Nanobody substitutions against pyrimidine/purine nucleoside phosphorylase

The target, pyrimidine/purine nucleoside phosphorylase: MSQFENVTIIKKANVYYDGKVTSRSILFQDGSKKTLGILMPGQYDFGTDEKEIMEILDGELLVKLPGQEVWSEIKGGQSFEVPAKSRFQMDVKKISDYCCSYIQNS

The starting nanobody, numbered sequentially rather than by an antibody scheme: EVQLVESGGGLVQPGGSLRLSCAASGYTDDIHEVGWYRQAPGKGREFVAAIYYEDVTNYADSVKGRFTISRDNSKNTVYLQMNSLRAEDTAVYYCAAKGRDRPGEKYWGQGTQVTVSS

Predicted starting complex, target first:
């Protein structure tokens, strides 16, 4: 999908790594949340509480997922999942545009 | 670092009300999201409500119209007013906060028990 309709956008950005990773929170009417953001080139370590689906809309990065010894290449148009309550690393090669979905399992 | 302490839980009858408090201390200037989550026995932790910048709020469908989240910045405290309580609201309620200094992760409180029982 190339657009979201009928959503609330929090104007103030979420800012990490001195501005190299940014996002804005998008709130859906059913209570779910996504973020839209930019990853500048660089190396990052992130934790998760919920399961996350990272969709890379444009860009290029390597990701090291929990339990894997090797890095996987992700380009624009691809996505990857990160388990809840885990950590993952990204080595961003080109400015990357992303959508993160937070998956709640009750 | 941020510390969160919940209070206000207890035993209440169906249809009753409780107000939970989440007091934050430490480096609270960088917090951009404070939420309430709950975990019933044998179930996963689920989202209840959150408050963001400029007091924008978000609620799970199961609590809309019954629960209200609010904030008193002068006390660094977030509240969850729970009205029309039902047995299925029985859970440990956790406060969580998200800030710039902990990419991707939340700070969690210890939880407060809410029991709705006849």
């Amino acid at each position: 999908m190339s657009q979201f309709e009928n959503v609330t956008i929090i104007k103030k950005a979420n800012v990490y790594y001195d501005g190299k990773v940014t996002s804005r929170s998008i709130l859906f009417q059913d209570g779910s949340k996504k973020t839209l953001g930019i990853l500048m080139p660089g190396q990052y370590d992130f934790g998760t509480d919920e399961k996350e689906i990272m969709e890379i809309l444009d860009g290029e990065l390597l990701v090291k997922l929990p339990g894997q010894e090797v890095w996987s290449e992700i380009k624009g148009g691809q996505s990857f999942e990160v388990p809840a309550k885990s950590r993952f690393q990204m080595d961003v090669k080109k400015i990357s545009d992303y959508c993160c979905s937070y998956i709640q399992n009750s | 670092e941020v510390q969160l302490v919940e209070s206000g839980g207890g035993l209440v009858q169906p249809g009753g009300s409780l107000r939970l408090s989440c007091a934050a201390s430490g480096y609270t200037d960088d917090i951009h999201e404070v939420g309430w989550y709950r975990q019933a026995p044998g179930k996963g932790r689920e989202f209840v409500a959150a408050i963001y910048y400029e007091d924008v709020t978000n609620y799970a469908d199961s609590v809309k119209g019954r629960f209200t989240i609010s904030r008193d910045n002068s006390k660094n405290t977030v509240y969850l007013q729970m009205n029309s309580l039902r047995a299925e609201d029985t859970a440990v309620y956790y406060c969580a906060a998200k800030g710039r200094d902990r990419p991707g992760e939340k700070y969690w409180g210890q939880g407060t028990q809410v029991t709705v029982s006849s």

Every structure and outcome described here comes from computation, and no affinity was measured.

1. The first candidate carried Y59F in CDR2, where Tyr59 only grazed the target's Gly31. Predicted binding was essentially unchanged, and the starting design remained the parent. Phenylalanine made the same marginal contact, so the hydroxyl seemed to contribute little.

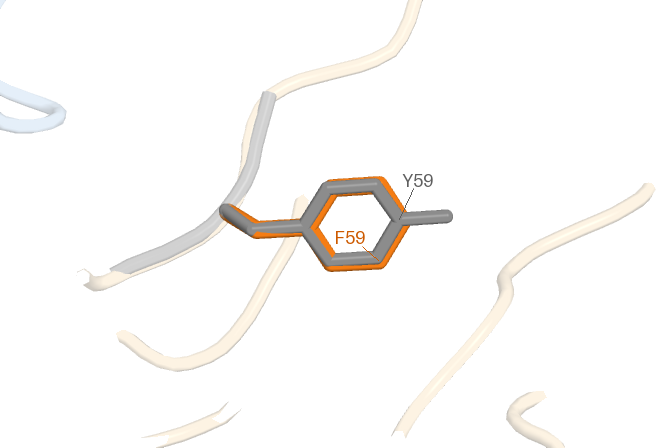
The Y59F site, with no target residue near enough to draw; close-ups show the old side chain in gray, the new in orange and target residues in blue. In every panel, a dashed line is a polar contact in that particular model; the text goes by what most predictions agree on, which may be fewer bonds.

2. P103V replaced a CDR3 proline that lay against the target's Tyr16, Tyr17 and Phe46 and shared a backbone hydrogen bond with Gly47. The predicted effect was neutral, and the parent stayed. Valine lost the tyrosines but kept Phe46 and the hydrogen bond, suggesting that the proline ring was dispensable.

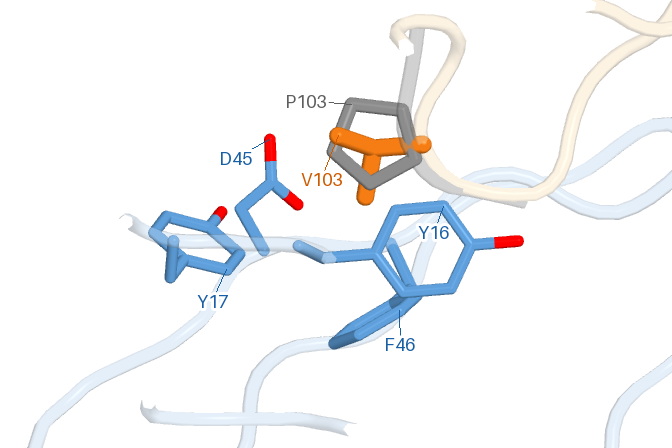
P103V with target residues Tyr16, Tyr17, Asp45 and Phe46.

3. G99A added a methyl group in CDR3, at a glycine that brushed the target's Tyr16. This candidate was predicted to bind better and became the parent. Alanine hardly reached Tyr16 either, and the binder's Asp61 lost contact with the target's Asp30, so the contacts did not explain the gain. Alanine may have steadied the loop by restricting its backbone.

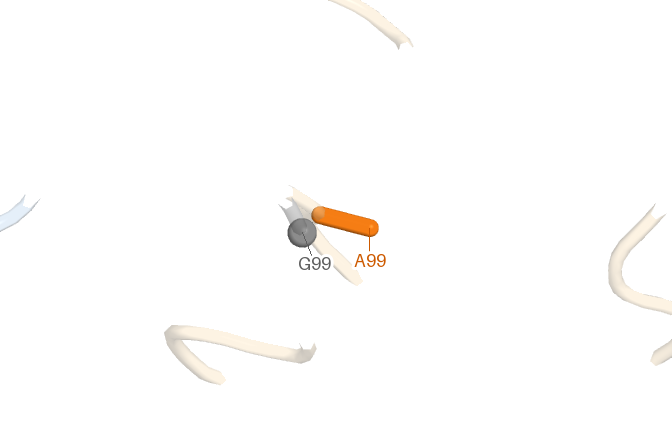
The G99A site, with no target residue near enough to draw.

4. Y52L and Y59R came together in CDR2. Tyr52 rested on the target's Ile10, Leu27 and Lys33, while Tyr59 skimmed Gly31. The candidate was a far poorer predicted binder and was dropped. Leu52 only grazed the target's Ile10, Ser25 and Leu27, Arg59 stayed peripheral, and the binder's His32 lost its hydrogen bond to the target's Asn14. Leucine probably covered this hydrophobic patch less well than a ring, although the two substitutions were not separated.

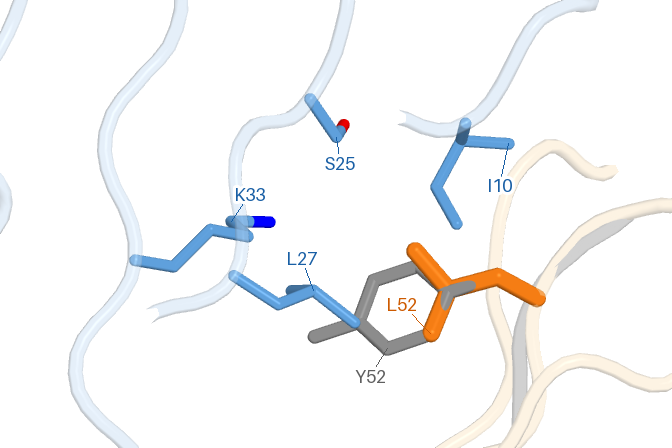
Y52L with target residues Ile10, Ser25, Leu27 and Lys33.

5. H32Y in CDR1 was paired with R100Y in CDR3. His32 lay along the target's Asn14, Val15 and Tyr16, hydrogen-bonding to Asn14 and Tyr16, and Arg100 contacted Val15. The predicted effect was negative, so the parent was kept. Tyr32 still touched Asn14 and bonded to Tyr16, while Tyr100 met Asn14 and bonded to the target's Ala13 backbone. Losing the Asn14 hydrogen bond and the Val15 contacts may have outweighed the gains, but either substitution could have been responsible.

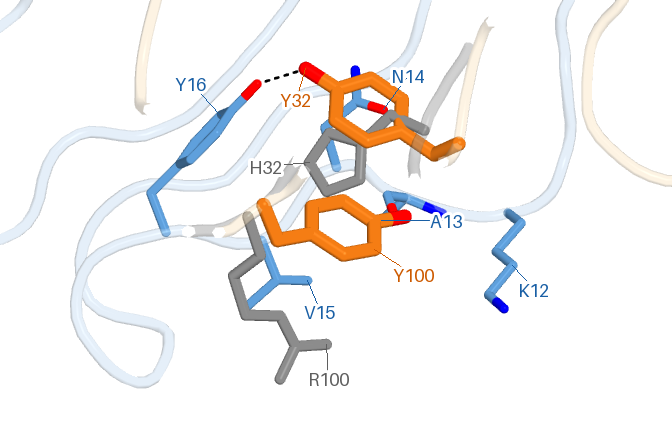
H32Y and R100Y with target residues Lys12 through Tyr16.

6. N58I put a branched hydrocarbon in CDR2, where Asn58 touched the target's Leu27 and hydrogen-bonded to the Gly31 backbone. The candidate was predicted to bind much worse and was set aside. Isoleucine touched Gly31 but lost both Leu27 and the hydrogen bond, and the binder's His32 and Arg100 also lost contacts. The position appeared to need a side chain able to bond to the target's backbone.

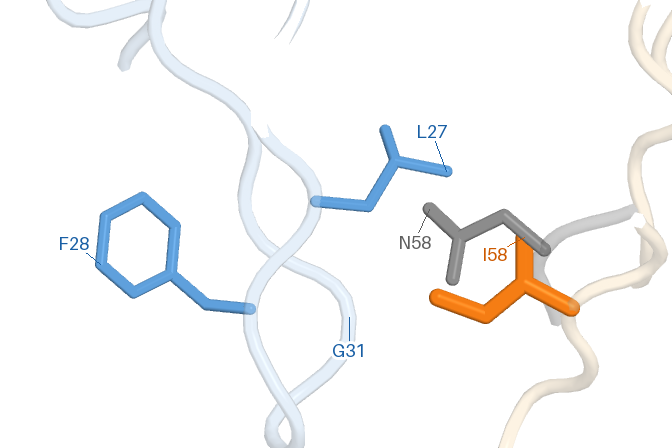
N58I with target residues Leu27, Phe28 and Gly31.

7. H32F was combined with G104A in CDR3. His32 engaged the target's Asn14 through Tyr16, while Gly104 sat loosely near Tyr16, Glu52 and the stretch from Phe46 to Asp49. This was a poorer predicted binder, and it was not kept. Phe32, which cannot form histidine's hydrogen bonds, shifted to the target's Ile10, and Ala104 brushed only Gly47. The binder's Arg100 moved from the target's Val15 to the like-charged Lys12. Either the lost CDR1 contacts or a disturbed CDR3 could account for the decline.

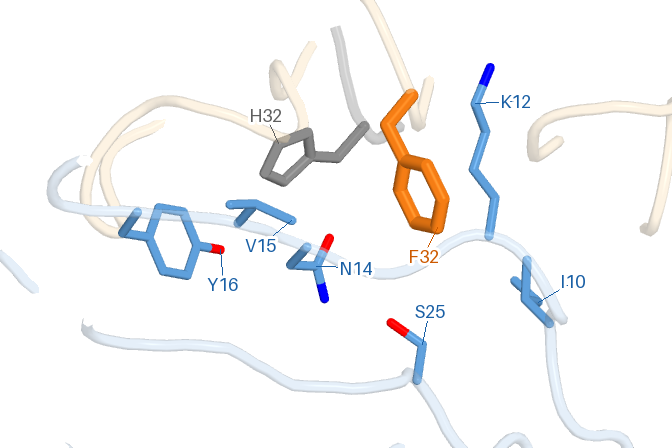
H32F with target residues Ile10, Lys12, Asn14, Val15, Tyr16 and Ser25.

8. Y52N was made alongside Y59F, changing the tyrosine on the target's Ile10, Leu27 and Lys33 and the one at the edge of Gly31. The predicted effect was strongly negative, and the parent stood. The candidate could not be placed reliably on the target. Since Y59F alone had been neutral, the small polar asparagine at position 52 was the likelier cause.

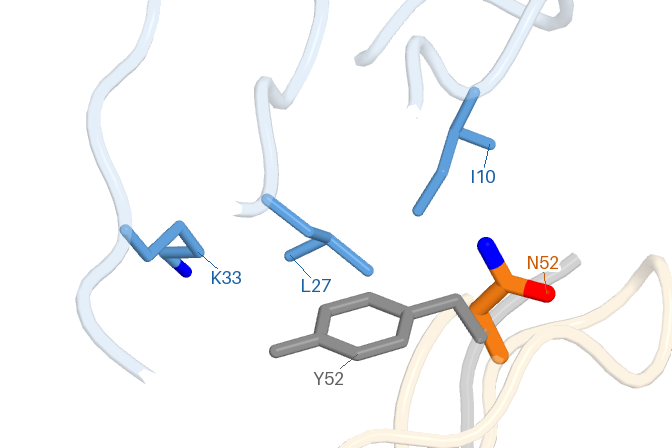
Y52N, overlaid on the parent's pose, with target residues Ile10, Leu27 and Lys33.

9. H32M exchanged the histidine bonded to the target's Asn14 and Tyr16 for a flexible, nonpolar side chain. The candidate was predicted to bind about as well as the parent, which was retained. Methionine lay against both residues without hydrogen-bonding, and the binder's Arg100 lost the target's Val15. Histidine's bonds were apparently not essential; fitting against this strand may have mattered more.

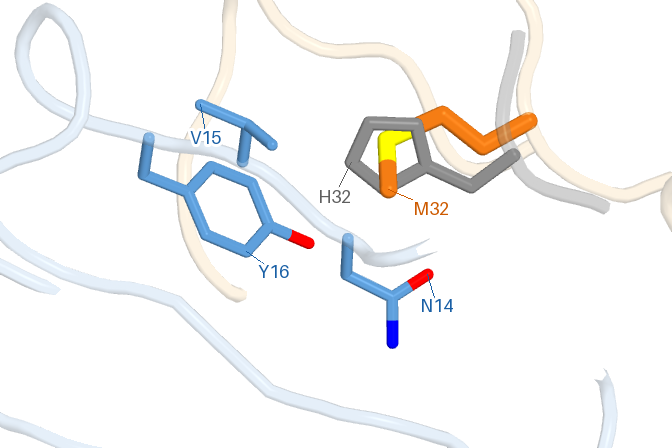
H32M with target residues Asn14, Val15 and Tyr16.

10. Y52F was joined by K98I in CDR3. Tyr52 covered the target's Ile10, Leu27 and Lys33, and Lys98 held its positive charge close to that same lysine. Predicted binding hardly moved, and neither substitution was carried forward. Phe52 preserved the tyrosine's contacts, suggesting that the ring mattered more than the hydroxyl. Ile98 removed the charge pairing but scarcely reached Lys33. Elsewhere, CDR3 gained bonds to the target's Asp49 while the binder's His32 and Arg100 lost contacts, so opposing effects may have cancelled.

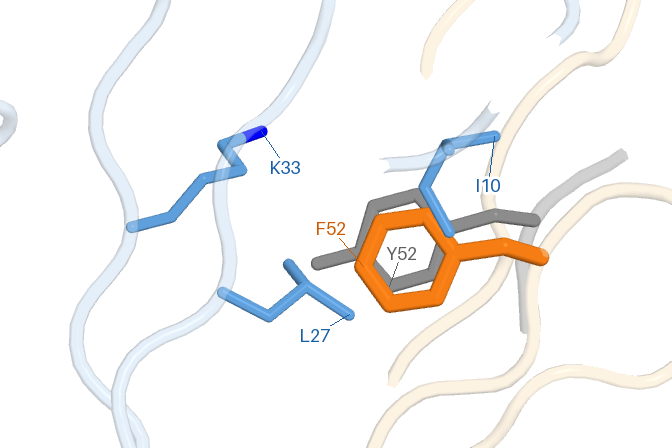
Y52F with target residues Ile10, Leu27 and Lys33.

11. P103R and K106Y both altered CDR3. Pro103 lay on the target's Tyr16, Tyr17 and Phe46 with a backbone bond to Gly47, while Lys106 contacted Asp49 and formed a salt bridge with Glu50. The candidate was a better predicted binder and became the parent, with Ala99 retained. Arg103 ran along the target's Tyr16, Phe46 and Phe88 and formed a salt bridge with Glu52. Tyr106 gave up the Glu50 bridge, kept the Asp49 contacts and hydrogen-bonded to the target's Lys33. Arginine plausibly suited an aromatic site with an acid within reach, though neither substitution was tested alone.

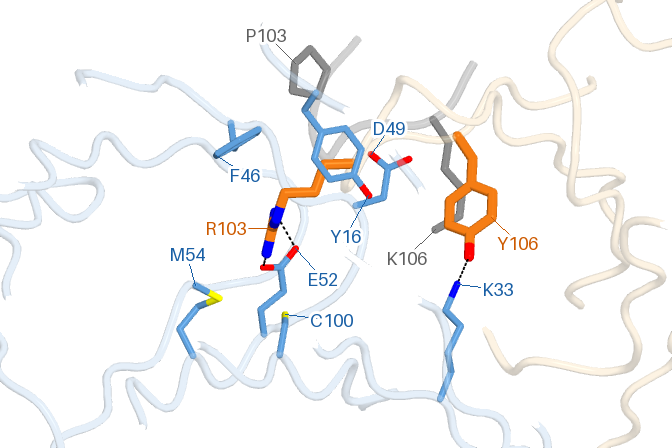
P103R and K106Y with target residues including Tyr16, Lys33, Phe46, Asp49 and Glu52.

12. Y52N was next made by itself, in a parent whose Tyr52 sat on the target's Ile10 and Leu27. It was predicted to bind far worse and was discarded. No dependable binding position emerged. This substitution alone was therefore enough to cause a large loss, presumably because a short amide could not cover the hydrophobic patch.

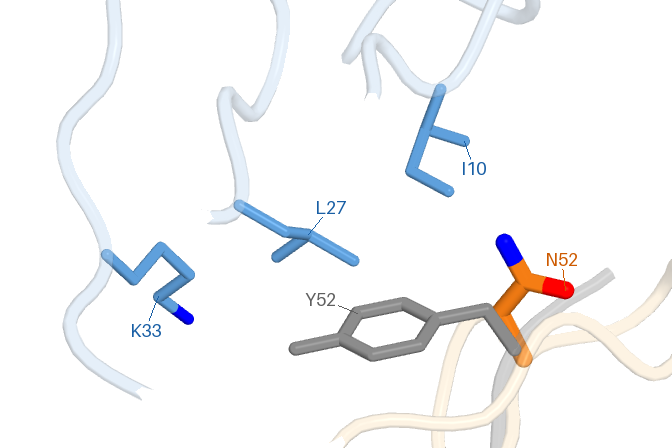
Y52N alone, overlaid on the parent's pose, with target residues Ile10, Leu27 and Lys33.

13. Y52H and Y53R replaced adjacent CDR2 tyrosines, the first on the target's Ile10 and Leu27 and the second against Lys12. The result was a much poorer predicted binder, leaving the parent in place. The modelled complex was too uncertain to assign contacts. Histidine is smaller and more polar than tyrosine, and arginine would bring positive charge near Lys12, so both could have contributed.

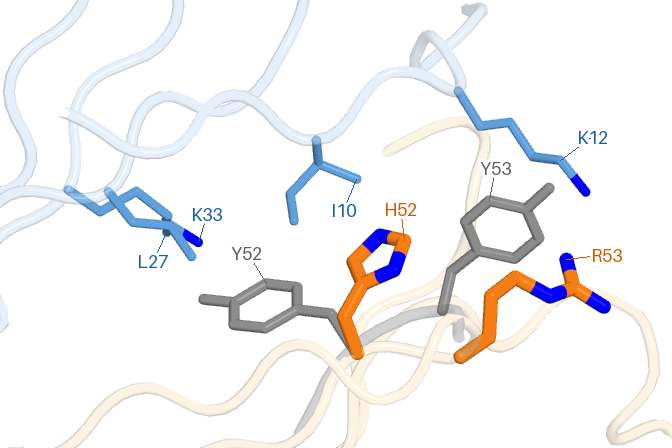
Y52H and Y53R, overlaid on the parent's pose, with target residues Ile10, Lys12, Leu27 and Lys33.

14. Y52D was coupled with R100Y. Tyr52 contacted the target's Ile10 and Leu27, while Arg100 now lay along Lys12 and hydrogen-bonded to the backbone at Ala13 and Val15. The predicted effect was large and negative, and the pair was dropped. Again the nanobody found no reliable placement. A carboxylate against hydrophobic side chains would be costly, although losing the arginine may also have mattered.

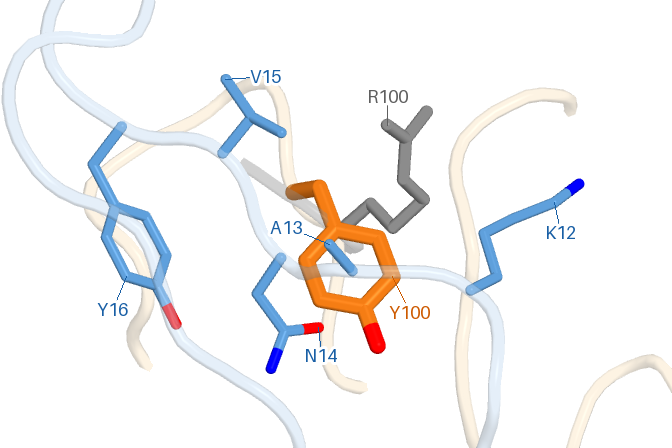
R100Y, overlaid on the parent's pose, with target residues Lys12 through Tyr16.

15. R100T and R102Y removed two CDR3 arginines. Arg100 held the target's Lys12, Ala13 and Val15, whereas Arg102 merely brushed Tyr16. This candidate was predicted to bind much worse and went no further. Its position on the target was unresolved. Arg100 had more to lose, and threonine was probably too short to replace it, but an effect of the binder's new Tyr102 could not be excluded.

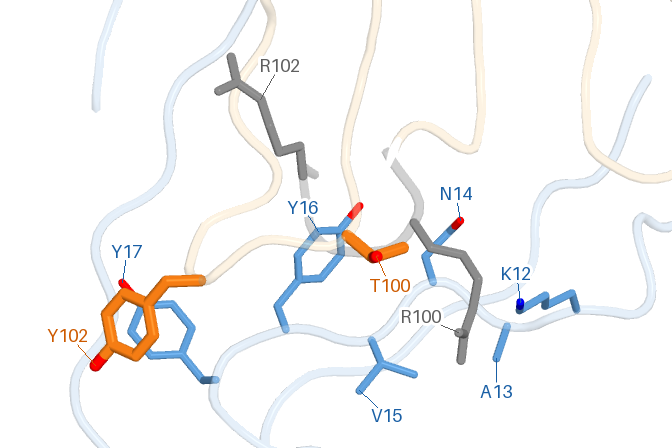
R100T and R102Y with target residues Lys12 through Tyr17.

16. N58R lengthened the CDR2 side chain that touched the target's Leu27 and Gly31 and bonded to the Gly31 backbone. The predicted effect was positive, and this candidate became the parent. Arginine preserved those interactions and extended to the target's Lys33, despite their like charges. The binder's His32 also gained contact with the target's Ile10 and Asn14 and a hydrogen bond to Ser25. Unlike isoleucine, arginine offered a hydrogen-bond donor as well as a hydrocarbon stretch, which probably let it cover more surface while holding the backbone.

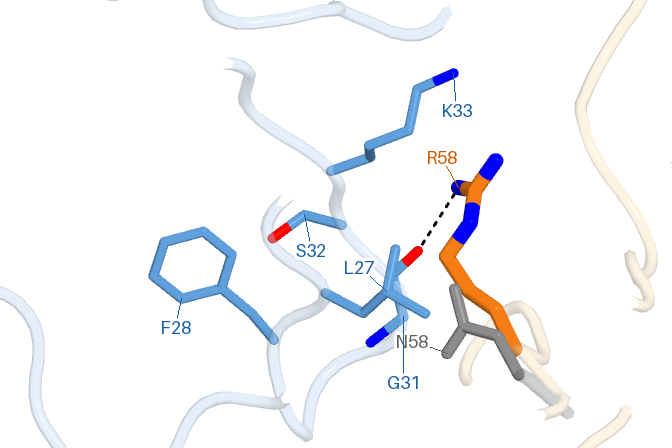
N58R with target residues Leu27, Phe28, Gly31, Ser32 and Lys33.

17. Y53W came with R58K. Tyr53 spanned the target's Ile10 and Lys12, and Arg58 contacted Leu27, Gly31 and Lys33. The candidate was a far poorer predicted binder, so the parent was kept. Trp53 retained only Lys12. Lys58 kept Leu27 but bonded to the target's Phe28 backbone instead of Gly31, and the binder's His32 lost its recent gains. Positive charge at position 58 did not preserve the arrangement, though the bulkier tryptophan could equally have upset it.

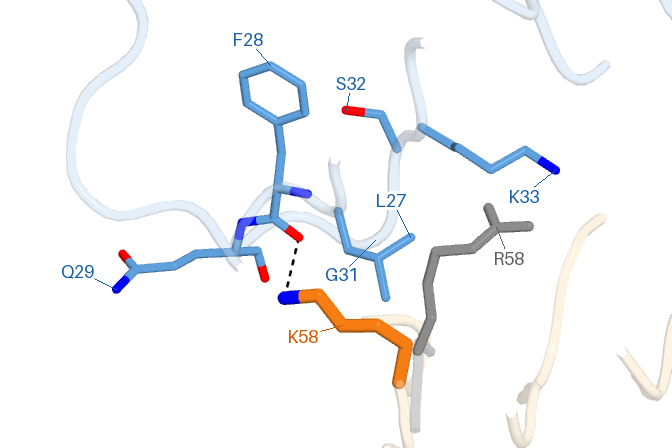
R58K with target residues Leu27, Phe28, Gln29, Gly31, Ser32 and Lys33.

18. Y52I placed a branched aliphatic residue where the tyrosine ring met the target's Ile10 and Leu27. It was predicted to bind worse and was not adopted. Isoleucine only grazed Leu27, and the binder's His32 lost the target's Ile10 and Asn14. The decline was smaller than with asparagine, suggesting that hydrophobicity helped but could not replace the reach of a broad, flat ring.

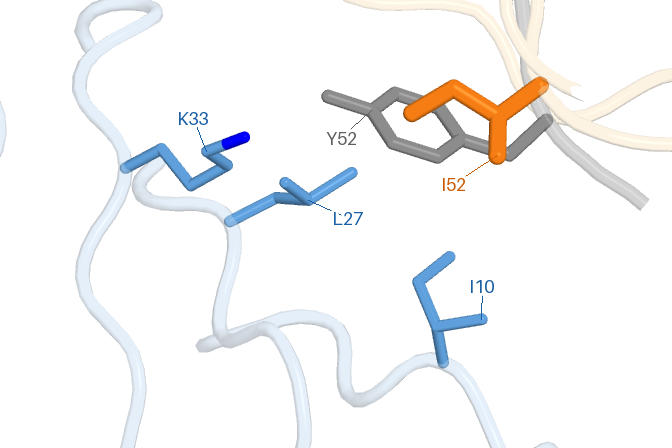
Y52I with target residues Ile10, Leu27 and Lys33.

19. R100M changed only the arginine that lay along the target's Lys12 and bonded to the Ala13 and Val15 backbone. The predicted effect was strongly negative, and the parent remained. Methionine made only glancing contact with the target's Asn14 through Tyr16, both hydrogen bonds disappeared, and the binder's His32 lost contacts too. Length alone seemed insufficient; arginine's polar tip probably helped hold CDR3 against the target.

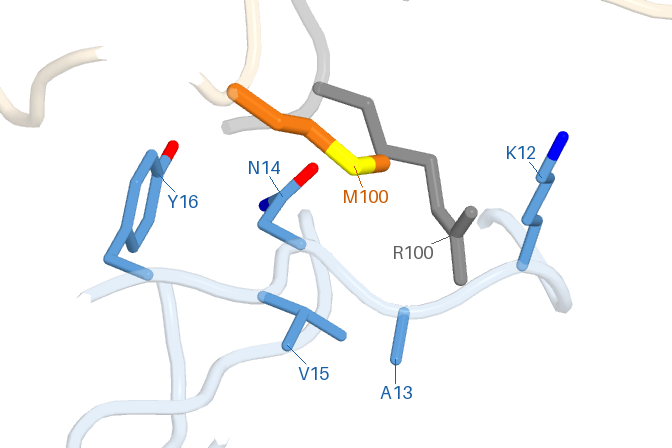
R100M with target residues Lys12 through Tyr16.

The best design overall was candidate 16, which carried N58R, G99A, P103R and K106Y. It was predicted to bind far better than the starting nanobody, with a confidently modelled interface.

Its sequence: EVQLVESGGGLVQPGGSLRLSCAASGYTDDIHEVGWYRQAPGKGREFVAAIYYEDVTRYADSVKGRFTISRDNSKNTVYLQMNSLRAEDTAVYYCAAKARDRRGEYYWGQGTQVTVSS

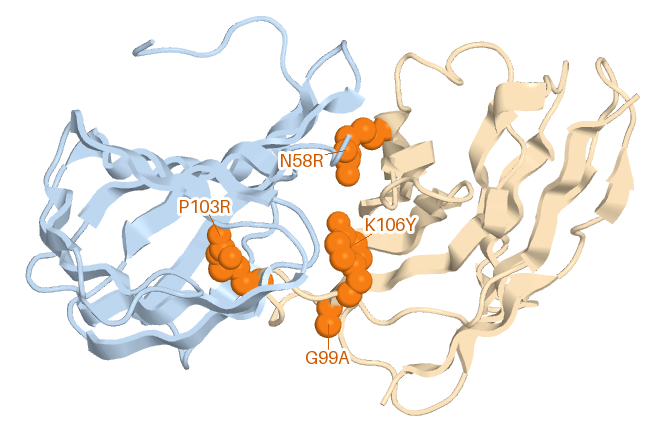
The final complex, with the target in pale blue, the binder in pale orange and the side chains that differ from the start as orange spheres.

In CDR2, the predictions favor a large aromatic ring at position 52 over the target's Ile10 and Leu27: tyrosine, or apparently phenylalanine. Aliphatic and small polar residues are best avoided there. At position 58 they favor a side chain that bonds to the target's Gly31 backbone, with arginine ahead of asparagine and isoleucine far behind. Tyr53 is worth keeping against the target's Ile10 and Lys12, although its replacements were only tested in pairs.

In CDR3, they favor Ala99 over glycine, and Arg100 bonded to the target's backbone around Ala13; every candidate that replaced this arginine was predicted to bind worse. They also favor Arg103 and Tyr106 as a pair, the first reaching past the target's aromatic residues to Glu52 and the second contacting Asp49 and Lys33. Binder position 32 accepted histidine or methionine, while tyrosine and phenylalanine appeared only in poorer double substitutions, and the hydroxyl at position 59 made little difference. The binder's Glu33 and Glu105 formed salt bridges with the target's Lys33 and Arg87 in both the starting and final models, but their importance was not tested.